Side-chain substitutions in a minibinder against a NIPSNAP domain-containing protein

The surface that this binder covers on its target, a NIPSNAP domain-containing protein, is mostly helical, with a neighboring patch of strands. It mixes charged side chains with small alanines and a tryptophan. All structures here are computed rather than measured, and each outcome reflects how a prediction model rates the interface.

Target sequence: MIRALTLGLLLAATAASGFAAEPKNDQDKTKTEKDAKEECDCCDTGAIKVFELRTYYTNEGKLNALNARFRDHTNRLFKKHGITIVGFWTPQDKEKGKEDTLVYLISFPSREAAAASWKAFQADPEWHKARDESEKAGKIIKKVESIYLDPTDYSPIK

Starting binder, 66 residues: DEEEEEGEEGRAIDDDEEIAMIAEMPQEMQDEYFDMMDRVDEPAGRRMIFLMFKRMLRRYLAAANN

At the start, the binder's first helix lays Ile19 and Ile22 on target Ala116 and Ala115, while its Asp15 and Glu18 form salt bridges with target Lys119. From the second helix, Phe34 rests against target Trp118, Lys119 and Gln122.

1. What does changing binder Ile19 to Met do? The mutant underperforms the starting design in silico. Isoleucine sits against target Ala116, whereas with methionine the model cannot place the binder reliably. A flexible, unbranched chain may fit this small nonpolar spot less well. Ile19 stays.

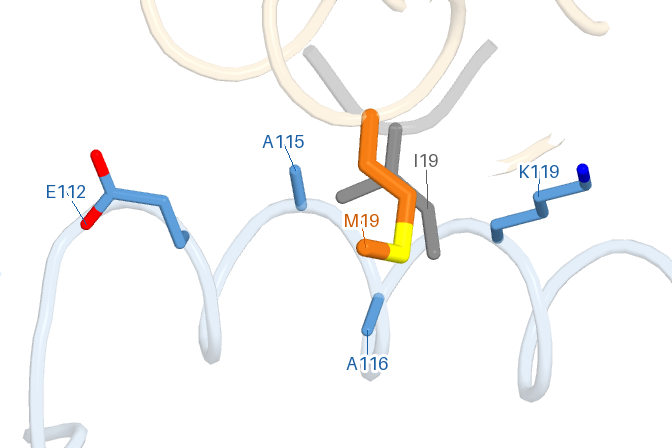
Ile19 to Met near target Glu112, Ala115, Ala116 and Lys119, with the old side chain gray, the new one orange and target residues blue. These views use one predicted model apiece and draw its polar contacts as dashes; only those that persist from model to model count as bonds in the text.

2. How does Ala23 to Gln, in the binder's first helix, fare? It is less likely to bind, by the model, and is dropped. Alanine lies against target Glu112 and has a backbone hydrogen bond to Arg111, but the mutant has no dependable placement. There may be too little room for a long polar side chain.

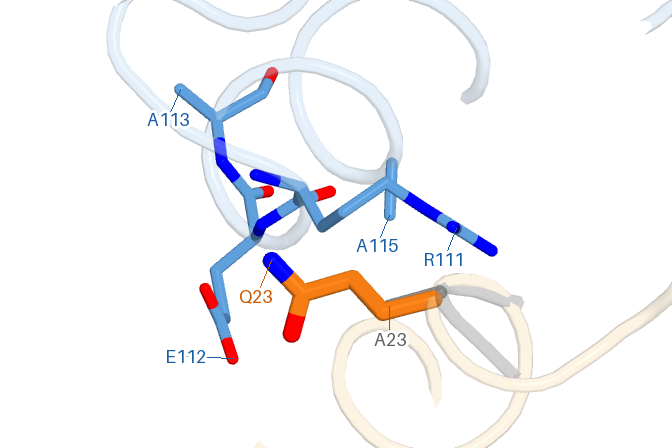
Ala23 to Gln beside target Arg111, Glu112, Ala113 and Ala115.

3. What about Ala23 to Asp? This mutant also comes out behind the starting design in the prediction, so alanine remains. Its position on the target is uncertain. Plausibly, a carboxylate where alanine touches target Glu112 brings two negative charges too close.

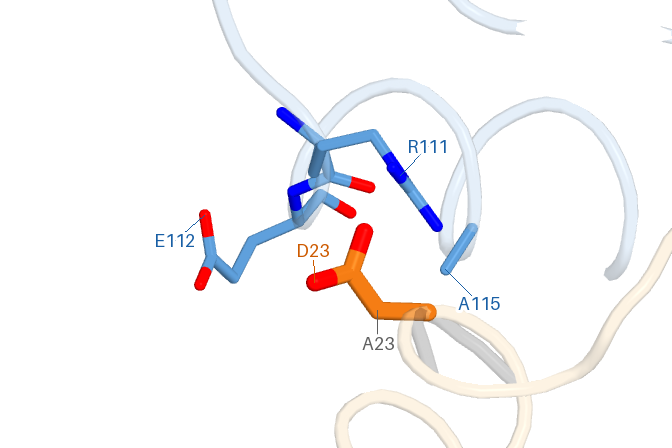
Ala23 to Asp beside target Arg111, Glu112 and Ala115.

4. What follows from Asp38 to Glu in the binder's second helix? The substitution is predicted to stabilize the complex greatly, giving a new best design so far. Both acids form a salt bridge with target Arg131, but glutamate leans against His128 where aspartate makes a hydrogen bond. The binder also moves, and target Arg54 trades a salt bridge with binder Asp31 for a hydrogen bond with binder Gln27. The extra methylene may let the helix settle better while keeping the Arg131 pairing.

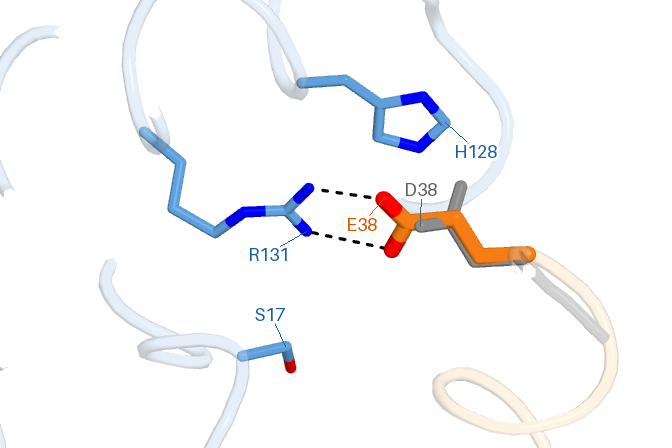
Asp38 to Glu with target Ser17, His128 and Arg131.

5. How does the binder respond to Ile19 to His? By the model, it is far less likely to bind than the best design so far. Isoleucine now touches target Glu112 and Ala116, and histidine leaves no trustworthy arrangement of the complex. Together with the methionine result, this suggests a preference for a branched aliphatic side chain, and Ile19 is retained.

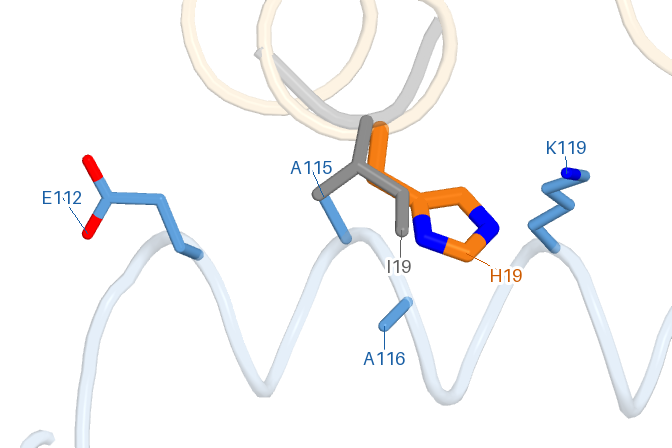
Ile19 to His near target Glu112, Ala115, Ala116 and Lys119.

6. Does Met48 to Arg, in the binder's third helix, make a difference? The mutant comes out about level in the prediction and is not adopted. Neither side chain keeps in touch with the target, although the binder shifts and its Gln27 loses the hydrogen bond to target Arg54.

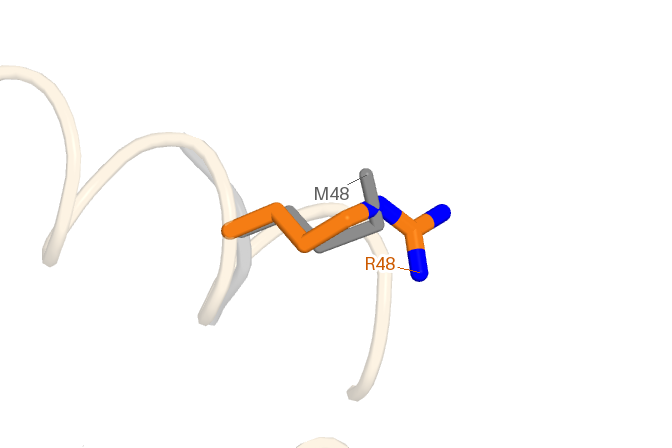
Met48 to Arg, with no target residue near enough to draw.

7. What does reversing a charge, Arg59 to Glu, do in the same helix? Performance in silico is essentially unchanged, and Arg59 stays. The binder repositions, but neither residue has a lasting contact with the target, which may be why the charge matters little.

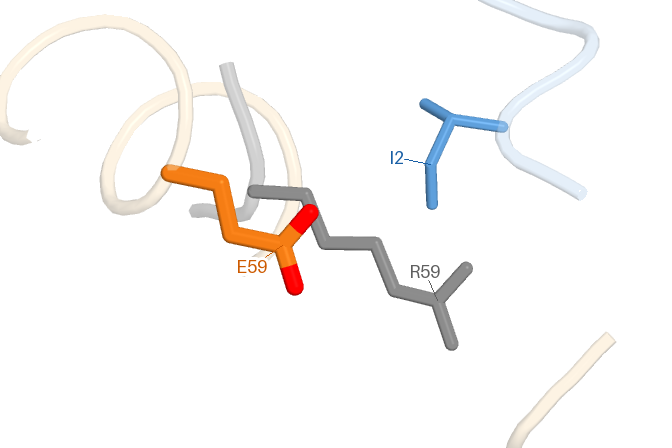
Arg59 to Glu with target Ile2.

8. What happens with Glu28 to Phe in the binder's second helix? It is predicted to destabilize the complex severely and is discarded. Glutamate has no consistent target partner, yet the mutant cannot be placed with confidence, so the contacts do not explain the result. A large hydrophobic ring might favor competing arrangements.

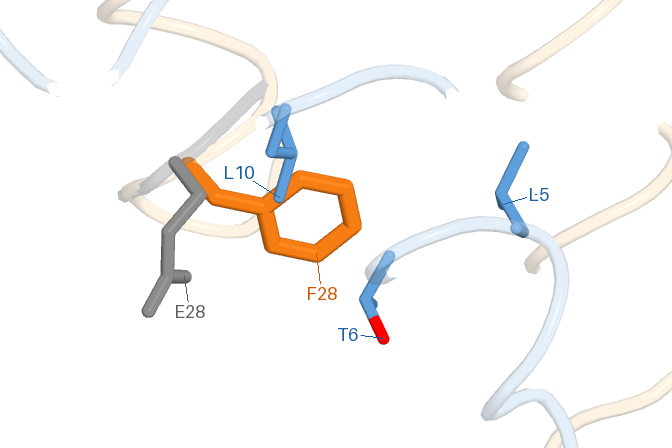
Glu28 to Phe near target Leu5, Thr6 and Leu10.

9. How do binder Ala23 to Phe and Ala63 to Tyr work together? The double mutant falls far behind in the prediction, and neither substitution is kept. In the best design so far, Ala23 only grazes target Arg111 and Ala115, while Ala63, in the third helix, has no regular target contact. No reliable complex emerges for the mutant. Crowding at position 23 is a reasonable guess, but the two effects cannot be separated.

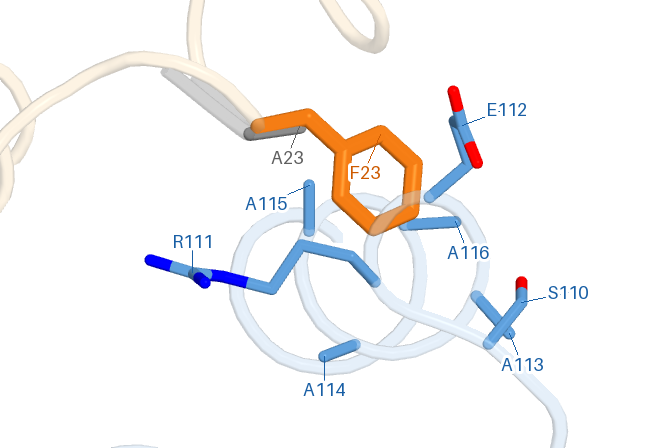
Ala23 to Phe alongside target residues Ser110 through Ala116.

10. What comes of pairing binder Asp16 to Lys with Met48 to Arg? This mutant outperforms the best design so far in silico, and both substitutions are carried forward. Neither position holds onto the target before or after, but the binder adjusts so that its Ile19 also meets target Ala115. Since Arg48 alone changes little, the gain probably involves Lys16 in the first helix, by itself or with Arg48. Lysine might ease repulsion within that very acidic stretch of the binder.

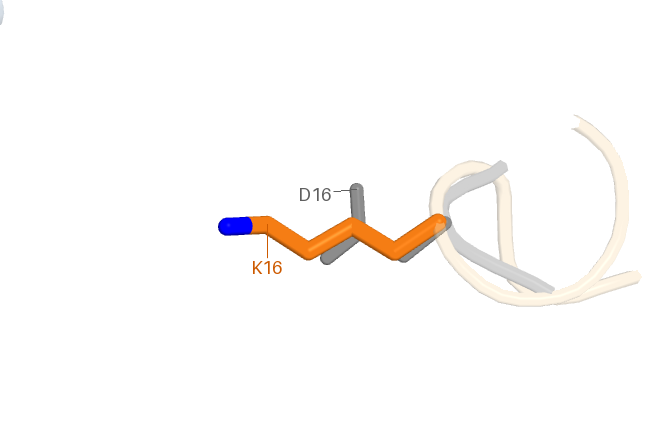
Asp16 to Lys, with no target residue within drawing distance.

11. What is the effect of Ala12 to Pro in a binder loop? The mutant is about as likely to bind, by the model, and Ala12 is left in place. The binder moves, but neither residue engages the target steadily. The loop presumably accommodates proline's restricted backbone.

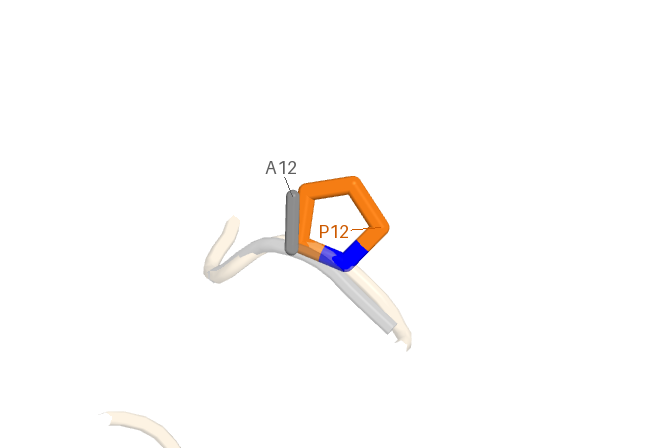
Ala12 to Pro, with no target residue close enough to appear.

12. How does Glu18 to Ile, in the binder's first helix, turn out? It underperforms by a wide margin in silico, so Glu18 stays. Glutamate both lies along target Lys119 and pairs with its charge, while the mutant has no clear seat on the target. Isoleucine cannot form that salt bridge, a likely reason for the loss.

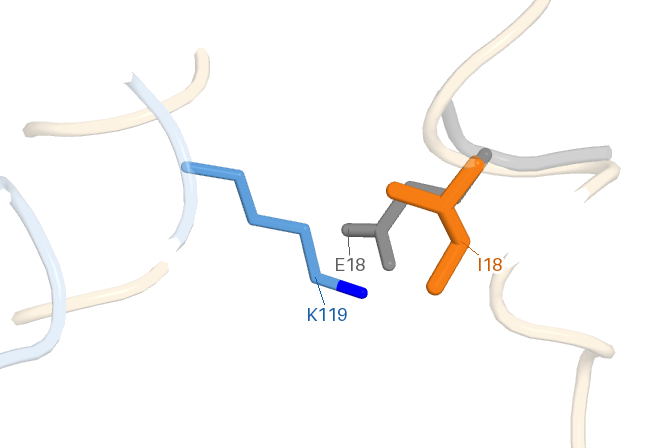
Glu18 to Ile beside target Lys119.

13. What if binder position 38 is changed back, Glu38 to Asp? The reversal is predicted to destabilize the complex strongly, and glutamate is kept. The salt bridge with target Arg131 survives, but packing against His128 gives way to a hydrogen bond and the binder shifts. This mirrors the fourth mutant and suggests that reach matters here as well as charge.

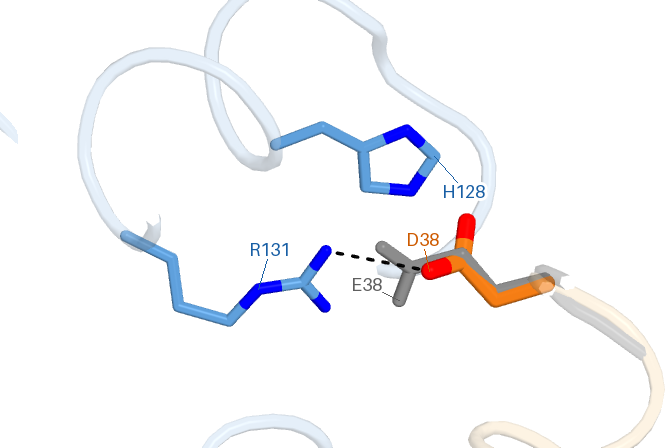
Glu38 to Asp with target His128 and Arg131.

14. Where does Gln27 to Val, in the binder's second helix, lead? The mutant comes out far ahead in the prediction and becomes the best design so far. Glutamine touches only target Ser146, whereas valine nestles against Val144, Glu145 and Ser146. As the binder resettles, its Ala23 regains the backbone hydrogen bond to target Arg111. A short, branched, nonpolar side chain seems to fit this strand more snugly than a long amide.

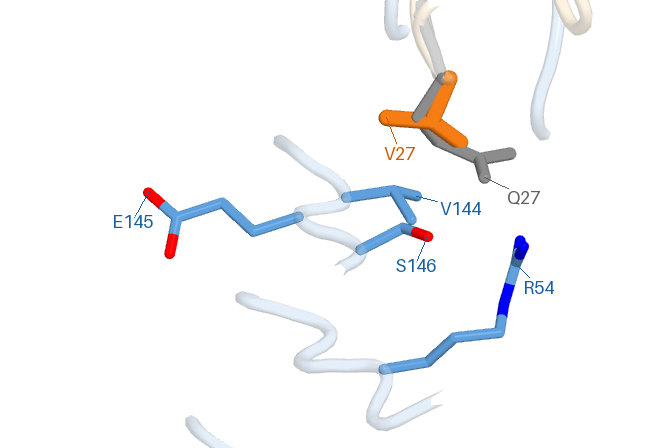
Gln27 to Val with target Arg54, Val144, Glu145 and Ser146.

15. What does Ala23 to Val do to the binder? The two designs perform about equally in silico, and alanine is retained. Valine preserves the backbone hydrogen bond to target Arg111 and adds packing against Arg111 and Glu112. The site apparently tolerates a modestly larger nonpolar group, though the added contact brings no clear predicted benefit.

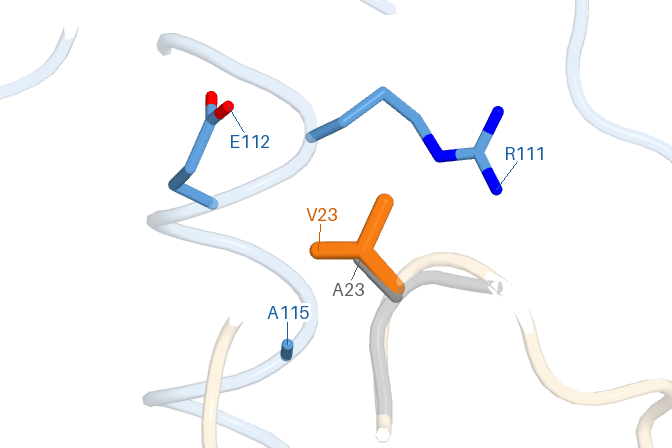
Ala23 to Val beside target Arg111, Glu112 and Ala115.

16. How does Lys16 to Pro fare in the binder's first helix? By the model, this mutant is much less likely to bind, and it is set aside. The binder shifts, but neither residue has a persistent target contact to account for the loss. Proline lacks a backbone amide hydrogen and may distort the helix that presents Asp15, Glu18 and Ile19.

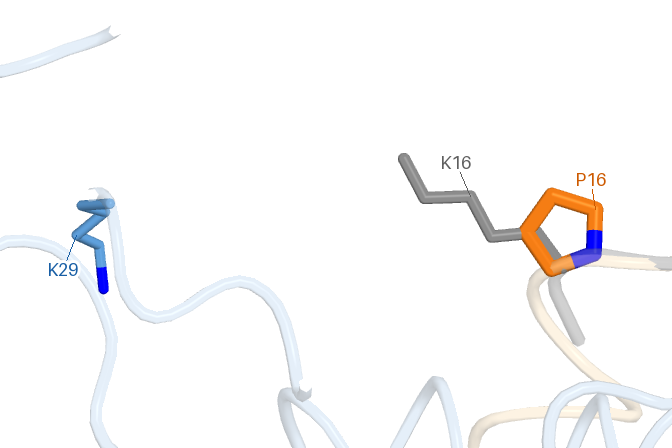
Lys16 to Pro with target Lys29.

The best design overall carries Asp16 to Lys, Gln27 to Val, Asp38 to Glu and Met48 to Arg. It far outperforms the starting design in silico, and its interface is predicted with confidence.

Final binder: DEEEEEGEEGRAIDDKEEIAMIAEMPVEMQDEYFDMMERVDEPAGRRRIFLMFKRMLRRYLAAANN

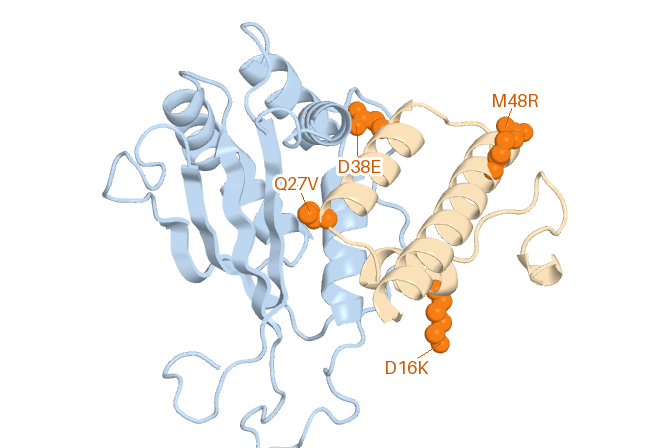
The whole final complex, with the target pale blue, the binder pale orange and side chains that differ from the start as orange spheres.

Against this target, the predictions favor an interface carried by two binder helices. On the first, acidic Asp15 and Glu18 pair with target Lys119, while Ile19 and Ile22 cover the patch around target Ala115 and Ala116. Position 23, next to target Arg111 and Glu112, does best with a small nonpolar residue, alanine or valine. On the second helix, the predictions favor compact valine at 27 against the target strand from Val144 to Ser146, and glutamate at 38 for target His128 and Arg131. Binder Phe34 supplies aromatic packing against target Trp118, Lys119 and Gln122, although it, Asp15 and Ile22 are never varied, so their roles rest on modelled contacts alone.

The predictions disfavor replacing the binder's acid at 18 with isoleucine, shortening the acid at 38, and placing methionine or histidine at 19 or glutamine or aspartate at 23. They also disfavor proline at 16 and phenylalanine at 28, even though neither position steadily touches the target.